User: How can an antibody grip a helical surface where greasy side chains lie among charged ones? It has to cover the former without stranding the latter. The target is a DUF465 domain-containing protein from Roseobacteraceae.

Target sequence: MKTSPKVSKFSLGINVARLRKSHRDLKSQIARELRRPAPCTLALQQLKRRRLQIKDEIARCLDRLRRLEASSTLPPHMA

Starting antibody Fv: VH: EVKLVESGPELKKPGETVKISCKASGFPFNSGNFNWVKQAPGKGLKWMGWIAVDPPQPTYADDFKGRFAFSLETSASTAYLQINNLKNEDTATYFCAREDTSKPFKEYWGQGTTLTVSS VL: DIVMTQAPATLSVTPGDRVSLSCRASQSIVILVYWYQQKSHESPRLLLKYAEIKASGIPSRFSGSGSGSDFTLTINSVEPEDVGMYYCQNKMTDPYTFGGGTKLEIK

This is the structural model for those sequences.
Amino acid sequence: MKTSPKVSKFSLGINVARLRKSHRDLKSQIARELRRPAPCTLALQQLKRRRLQIKDEIARCLDRLRRLEASSTLPPHMA
Amino acid sequence: EVKLVESGPELKKPGETVKISCKASGFPFNSGNFNWVKQAPGKGLKWMGWIAVDPPQPTYADDFKGRFAFSLETSASTAYLQINNLKNEDTATYFCAREDTSKPFKEYWGQGTTLTVSS
Amino acid sequence: DIVMTQAPATLSVTPGDRVSLSCRASQSIVILVYWYQQKSHESPRLLLKYAEIKASGIPSRFSGSGSGSDFTLTINSVEPEDVGMYYCQNKMTDPYTFGGGTKLEIK
Repeated sequence: MKTSPKVSKFSLGINVARLRKSHRDLKSQIARELRRPAPCTLALQQLKRRRLQIKDEIARCLDRLRRLEASSTLPPHMA
Repeated sequence: EVKLVESGPELKKPGETVKISCKASGFPFNSGNFNWVKQAPGKGLKWMGWIAVDPPQPTYADDFKGRFAFSLETSASTAYLQINNLKNEDTATYFCAREDTSKPFKEYWGQGTTLTVSS
Repeated sequence: DIVMTQAPATLSVTPGDRVSLSCRASQSIVILVYWYQQKSHESPRLLLKYAEIKASGIPSRFSGSGSGSDFTLTINSVEPEDVGMYYCQNKMTDPYTFGGGTKLEIK
């Protein structure tokens, strides 16, 4: 028997997990740069910009997950 | 304000039928799912299934296929849980729950309906 | 069915302690885990969605982490009103099973 997988749920979840890891890595990179004797202003700006972009992408994926869970459910094999 | 109000306590005998109601007030009733959750005395939470609102379509966990029926009365903004041929093991508190589809990360629970099934 | 295993079964703490409650899924649920608090004689209250996202109105002392099959609920500084049961729930695939719960109590 075929079951319709929760592909959208699974794919969005994987995406969020990946993005959360990237966000943590960037946070660590920013902290490391700030500990240097002469932190590079341009490097910090670029890292902070990327972290903000990733944070926004996480928010969009979570909003999609929330909408998916709130919608009426079709039988799985019809998705 | 979304609020879920369940019907009052029930005392039943084995073999009888009970119908528990969960009235939603606030908004909206035209989307989302009503979840039903069982909690036997002194035990944890057990997911029973849900009913989608539009179109009305129930999904039951395996342990709740058969004697259990979810339904909706859209004109009254009410979800129902009916349990037929009651057994002693049906003694529990039954909760309804749903997420607020208009607000992020907010979920509402009914106050619970205590059902006692005894000879 | 996905089995959600919570540990420890009971956690006795002093107010102000930092505590961690464990939830393990029998197979990957990615980030699709919810956490609930249930105080005595009350309905459950949603604490966290998607492993890390606090529900509306949840105090900042609550946080969550994990992905895949291992998840943690952390209370940074326990307060007396935090006494109760804590449940995790699988939301990846039906049946959306709950864990057995962790009882949090004050010494």

Reply: The site mixes hydrophobic F10, I14, V16, L62 and L65 with positive K9, R20 and R66 and negative E69. Numbering is sequential along each chain; antibody residues are marked heavy or light, and unmarked ones are the target's. All structures and binding effects here are computed and would need confirming by experiment.

User: The first step is heavy P104T in CDR-H3, where proline grazes R66. How does predicted affinity change?

Reply: It holds steady. Threonine makes no lasting contact, so that touch seems dispensable.

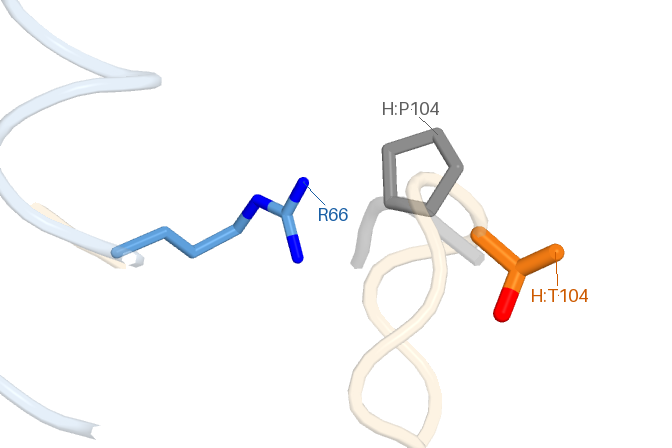
Heavy P104T near R66, with the old side chain gray, the new one orange and target residues blue. Here and below, any dashes link polar atoms that lie close in one sampled model; some don't hold up in repeat predictions, and the text doesn't count them.

User: Heavy D54 in CDR-H2 brushes S72. Does heavy D54N make the binder less sticky?

Reply: No, it is predicted to be about equally sticky. Asparagine brushes L74 instead, and the charge appears unimportant.

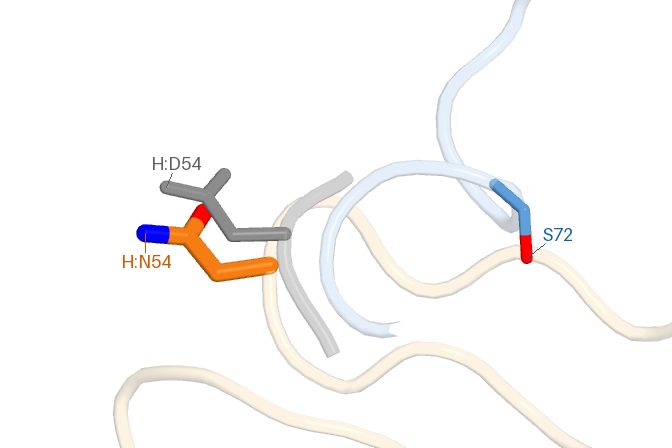
Heavy D54N with S72.

User: Heavy N33 skims E69, S71 and T73, heavy A52 skims T73, light Y34 hydrogen-bonds to E69, and light I53 rests on L62. Characterise the effect of heavy N33S and A52D with light Y34N and I53A.

Reply: Very unfavourable: predicted binding suffers badly, and no reliable pose emerges. Shortening both light residues may sacrifice a hydrogen bond and hydrophobic cover, but the changes cannot be separated.

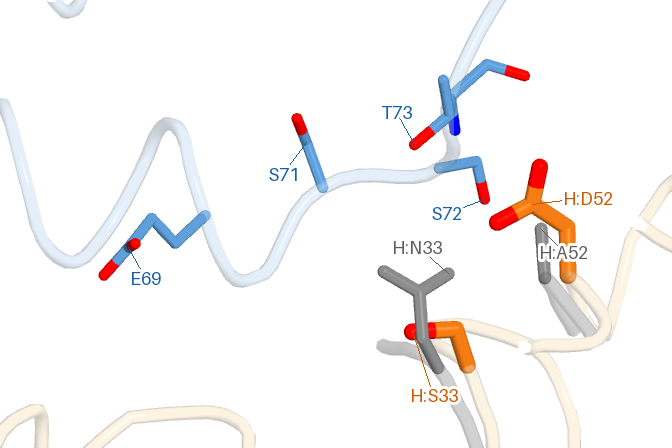
Heavy A52D and N33S overlaid on the earlier pose, with E69, S71, S72 and T73.

User: What happens with heavy A52N, K103G and P104S plus light M92L? Heavy A52 and P104 graze T73 and R66 respectively, heavy K103 has no steady partner, and light M92 in CDR-L3 lies against F10.

Reply: Predicted binding stays about level. The leucine meets K6, K9 and F10, with a backbone hydrogen bond to K9, while the heavy positions make faint contact at most. More contact need not mean tighter binding.

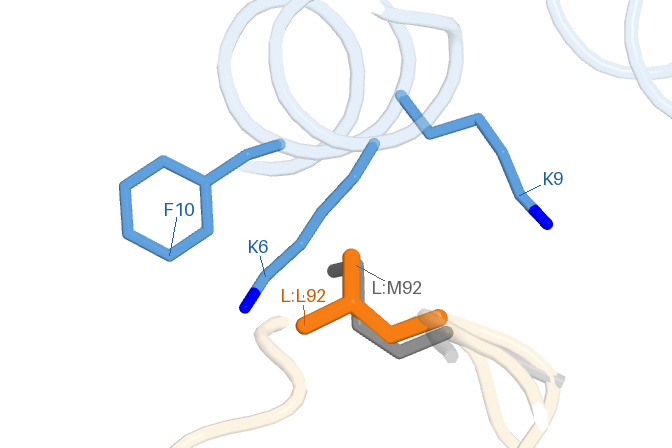
Light M92L with K6, K9 and F10.

User: Would heavy W50R, D100E and K103R with light I31R help or hurt? Of the originals, only light I31 in CDR-L1 has steady contacts, covering G13, V16 and A17.

Reply: Hurt, severely, by prediction, leaving no trustworthy pose. Arginine on that nonpolar patch near R20 is a plausible cause, though unproven.

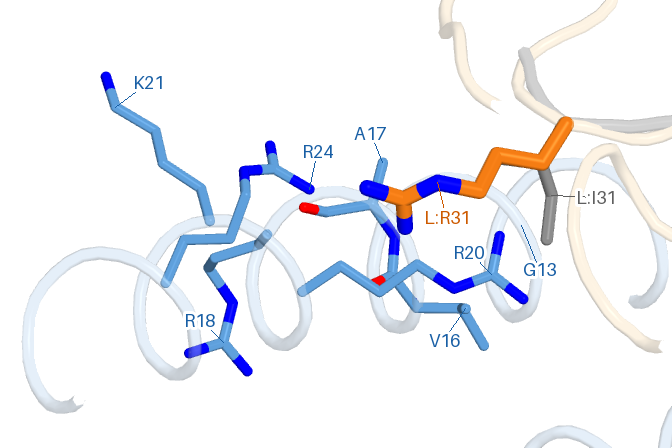
Light I31R overlaid on the earlier pose, near G13, V16, A17 and R20.

User: Heavy G32 in CDR-H1 just reaches A70. How does heavy G32A stack up against the best design so far?

Reply: Roughly level in the predictions. The faint contact disappears at no evident cost.

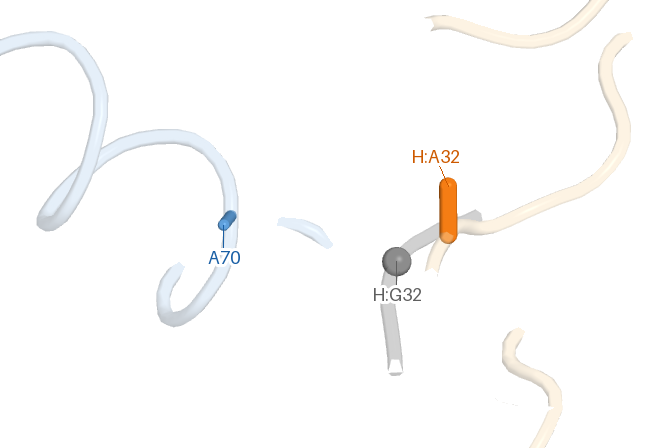
Heavy G32A near A70.

User: Heavy V53 brushes S72. Describe the change in predicted affinity from heavy V53T.

Reply: It barely moves. The similarly shaped threonine finds no steady partner.

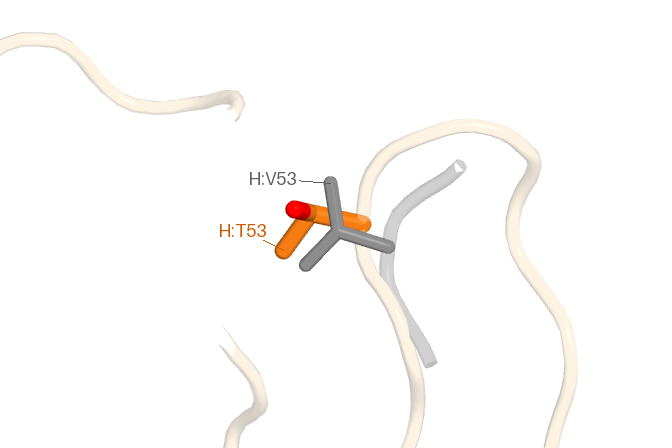
Heavy V53T, with no target residue close enough to draw.

User: Next come heavy P55V and D100G, both without steady contacts beforehand, and light I31V and Y50Q. Light I31 covers G13, V16 and A17. Light Y50 in CDR-L2 lies against L62, L65 and E69, hydrogen-bonding to E69 and the R66 backbone, with a backbone hydrogen bond to R20. Is the variant less sticky?

Reply: Yes, less sticky in the model. The glutamine keeps R20 and L62 but loses L65, R66 and E69, and light V31 loses G13. Heavy V55 gains T73 and heavy E99 forms a salt bridge with R66, yet these apparently cannot make up for the lost ring and thinner packing.

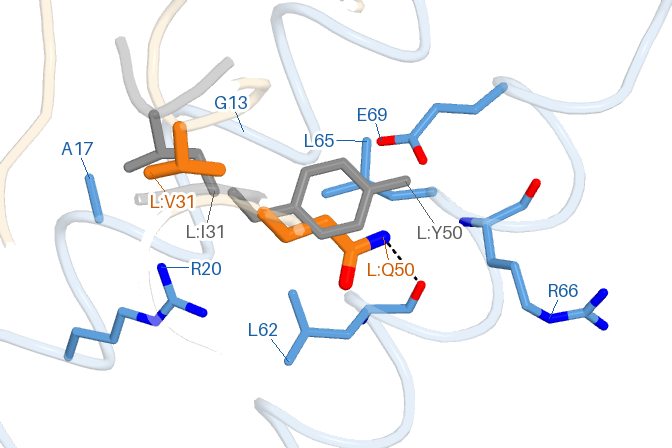
Light Y50Q and I31V with G13, A17, R20, L62, L65, R66 and E69.

User: Light V30 in CDR-L1 sits against F10, G13 and I14. Characterise the effect of light V30A.

Reply: Favourable: predicted binding improves, and this becomes the best design so far. Alanine keeps the same partners, while light S28 now meets F10 and light M92 packs against K9. Since G13 has no side chain, a small residue opposite it may let the loop settle closer to the helix.

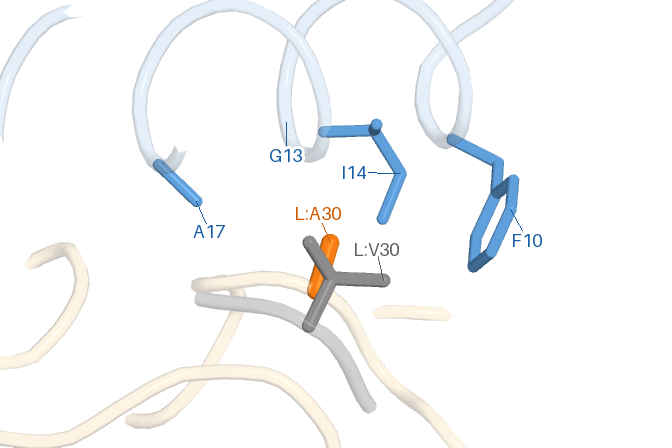
Light V30A with F10, G13, I14 and A17.

User: From that design, what happens with light S28F, I31R, A51E and I53W? These positions respectively meet F10, cover the patch around V16, graze R20 and rest on L62.

Reply: Predicted binding deteriorates sharply, with no dependable pose. Four larger side chains may crowd the site. Light I31R is again suspect, but again has company.

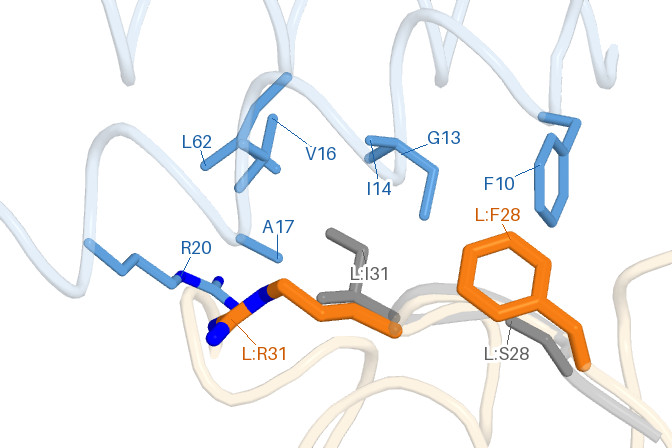
Light I31R and S28F overlaid on the earlier pose, near F10, G13, V16, A17 and R20.

User: Heavy P55 now skims T73. Would heavy P55T help or hurt?

Reply: Neither, really, by prediction. Threonine skims S72, trading one marginal contact for another.

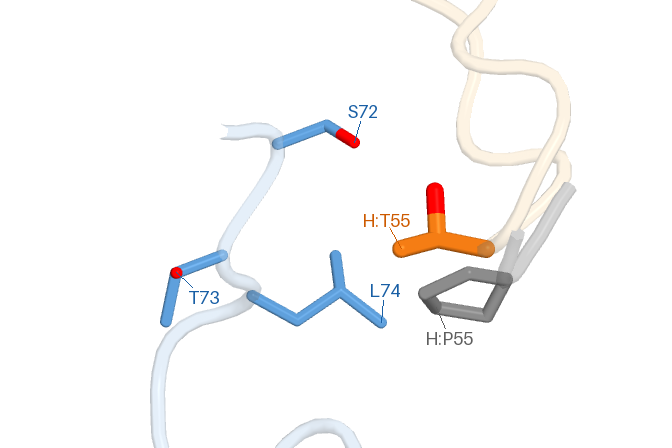
Heavy P55T with S72, T73 and L74.

User: Heavy A52 grazes T73. How does heavy A52N alone compare with the best design so far?

Reply: Its predicted binding is roughly level. Asparagine only brushes A70 and S72, probably too lightly to matter.

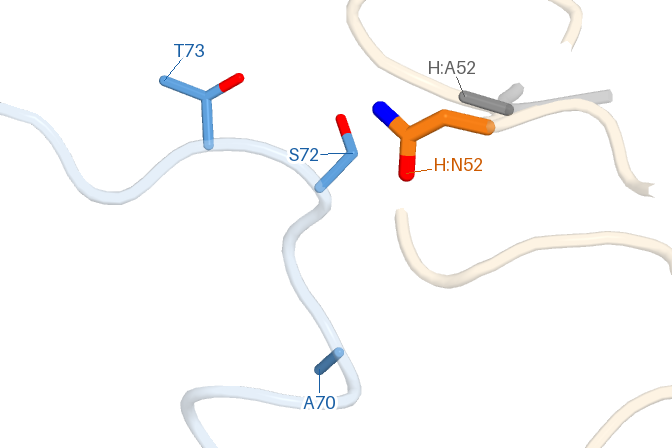
Heavy A52N with A70, S72 and T73.

User: Heavy N33 skims E69, S72 and T73, light L32 leans on K9, light Y34 bonds to E69, and light E52 forms a salt bridge with R20. How does predicted affinity respond to heavy N33V with light L32V, Y34W and E52D?

Reply: It falls. Aspartate preserves the salt bridge and heavy V33 packs against T73, but light V32 hardly reaches K9, and tryptophan loses the hydrogen bond to E69. Those losses may explain it; an aromatic ring alone does not replace tyrosine's hydroxyl.

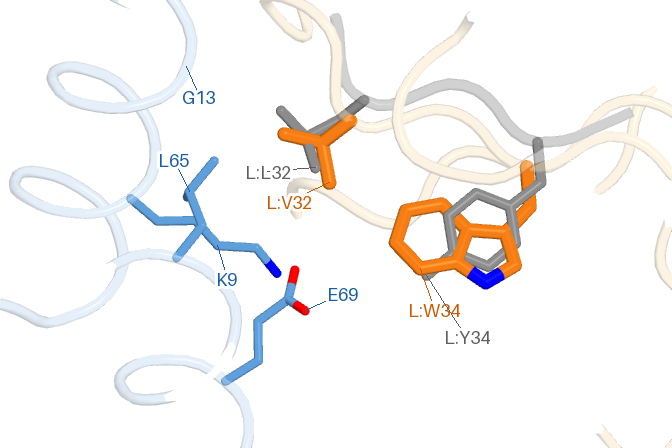
Light L32V and Y34W with K9, G13, L65 and E69.

User: Heavy S102 in CDR-H3 has no steady partner. Is heavy S102P less sticky?

Reply: No, computed stickiness is about the same. Proline also stays clear of the target.

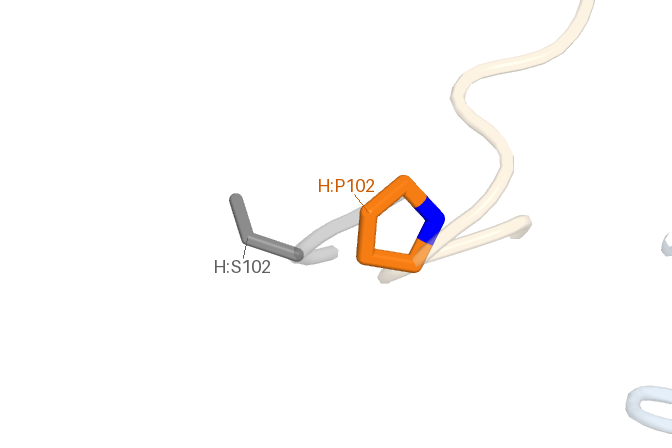
Heavy S102P, with no target residue close enough to draw.

User: Heavy A52 grazes T73, and heavy F105 has no steady contact. Light K91 and M92 make backbone hydrogen bonds to K9, and the methionine also packs against K9 and F10. Characterise heavy A52N and F105D with light K91T and M92L.

Reply: Favourable: predicted binding improves, so all four carry forward in the best design so far. The pose shifts, heavy D105 forms a salt bridge with R66, and light Y50 packs against R66, although light K49 also comes near that like charge. Light T91 keeps its backbone bond, light L92 keeps only F10, and heavy N52 brushes S72. The new charge pair and the removal of a lysine near K9 are plausible reasons, but neither is isolated.

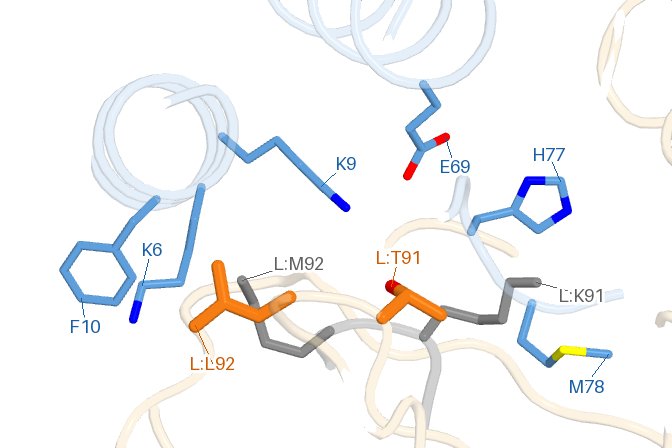
Light M92L and K91T near K6, K9, F10 and E69.

User: What happens on adding heavy N35L with light Q89D, T91P and Y96H? The first two positions lack steady contacts, light T91 bonds to K9 through the backbone, and light Y96 now just grazes K9.

Reply: Predicted binding deteriorates. The pose shifts and histidine loses K9, though proline keeps the backbone bond and heavy P104 meets R66. The contacts do not clearly explain the decline.

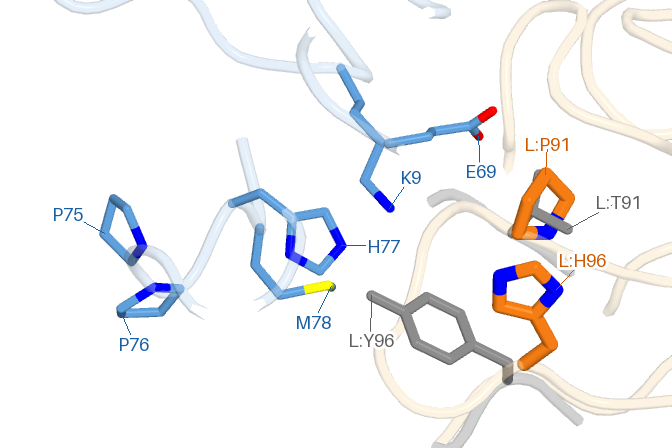
Light T91P and Y96H near K9, E69 and P75 to M78.

User: Would heavy N35L with light Y34A, E52W and Y96F help or hurt? Heavy N35 has no steady partner, while the light residues respectively bond to E69, pair with R20 and graze K9.

Reply: Hurt greatly, by prediction, with no credible pose. The new side chains can supply neither the hydrogen bond to E69 nor the salt bridge with R20, a likely double loss.

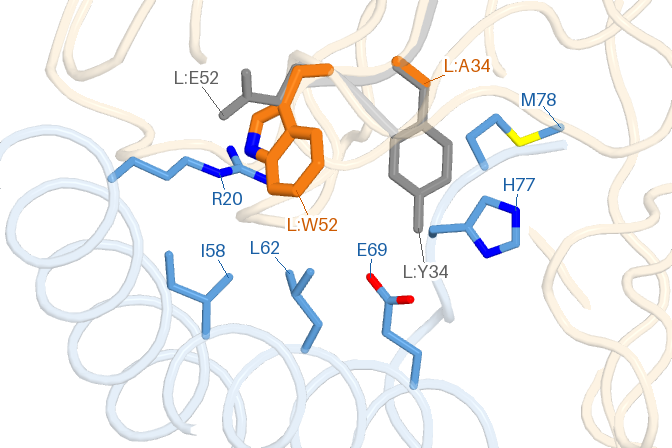
Light E52W and Y34A overlaid on the earlier pose, near R20, L62 and E69.

User: Which design is best overall, and what does this target want?

Reply: The best combines light V30A, K91T and M92L with heavy A52N and F105D. It is predicted to bind far better than the start, with a confidently modelled interface.

Final sequence: VH: EVKLVESGPELKKPGETVKISCKASGFPFNSGNFNWVKQAPGKGLKWMGWINVDPPQPTYADDFKGRFAFSLETSASTAYLQINNLKNEDTATYFCAREDTSKPDKEYWGQGTTLTVSS VL: DIVMTQAPATLSVTPGDRVSLSCRASQSIAILVYWYQQKSHESPRLLLKYAEIKASGIPSRFSGSGSGSDFTLTINSVEPEDVGMYYCQNTLTDPYTFGGGTKLEIK

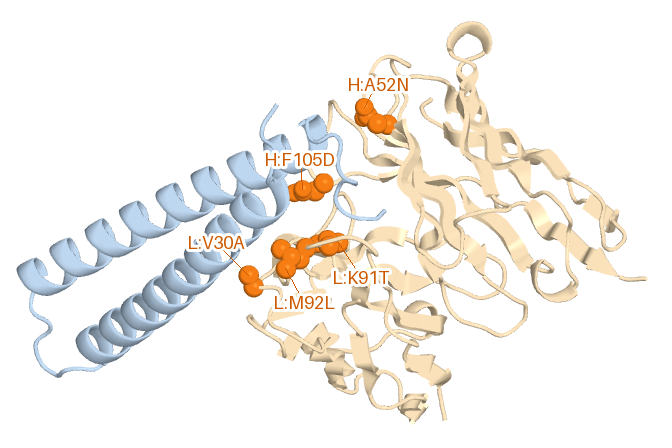
The final complex, target pale blue and binder pale orange, with side chains that differ from the start as orange spheres.

The predictions favor an interface carried mainly by the light chain: small light A30 opposite G13, and aliphatic light I31 on V16 and A17, light L32 on K9, light L92 on F10 and light I53 on L62. They favor tyrosines at light 34 and 50, both hydrogen-bonding to E69, with the latter also covering L62 and L65. Acidic side chains suit the arginines, light E52 facing R20 and heavy D105 facing R66, while the heavy positions that merely skim the target tolerate the single changes tried.

The predictions argue against replacing those tyrosines, putting arginine at light 31 or giving up the charge at light 52, though each warning rests on combined changes.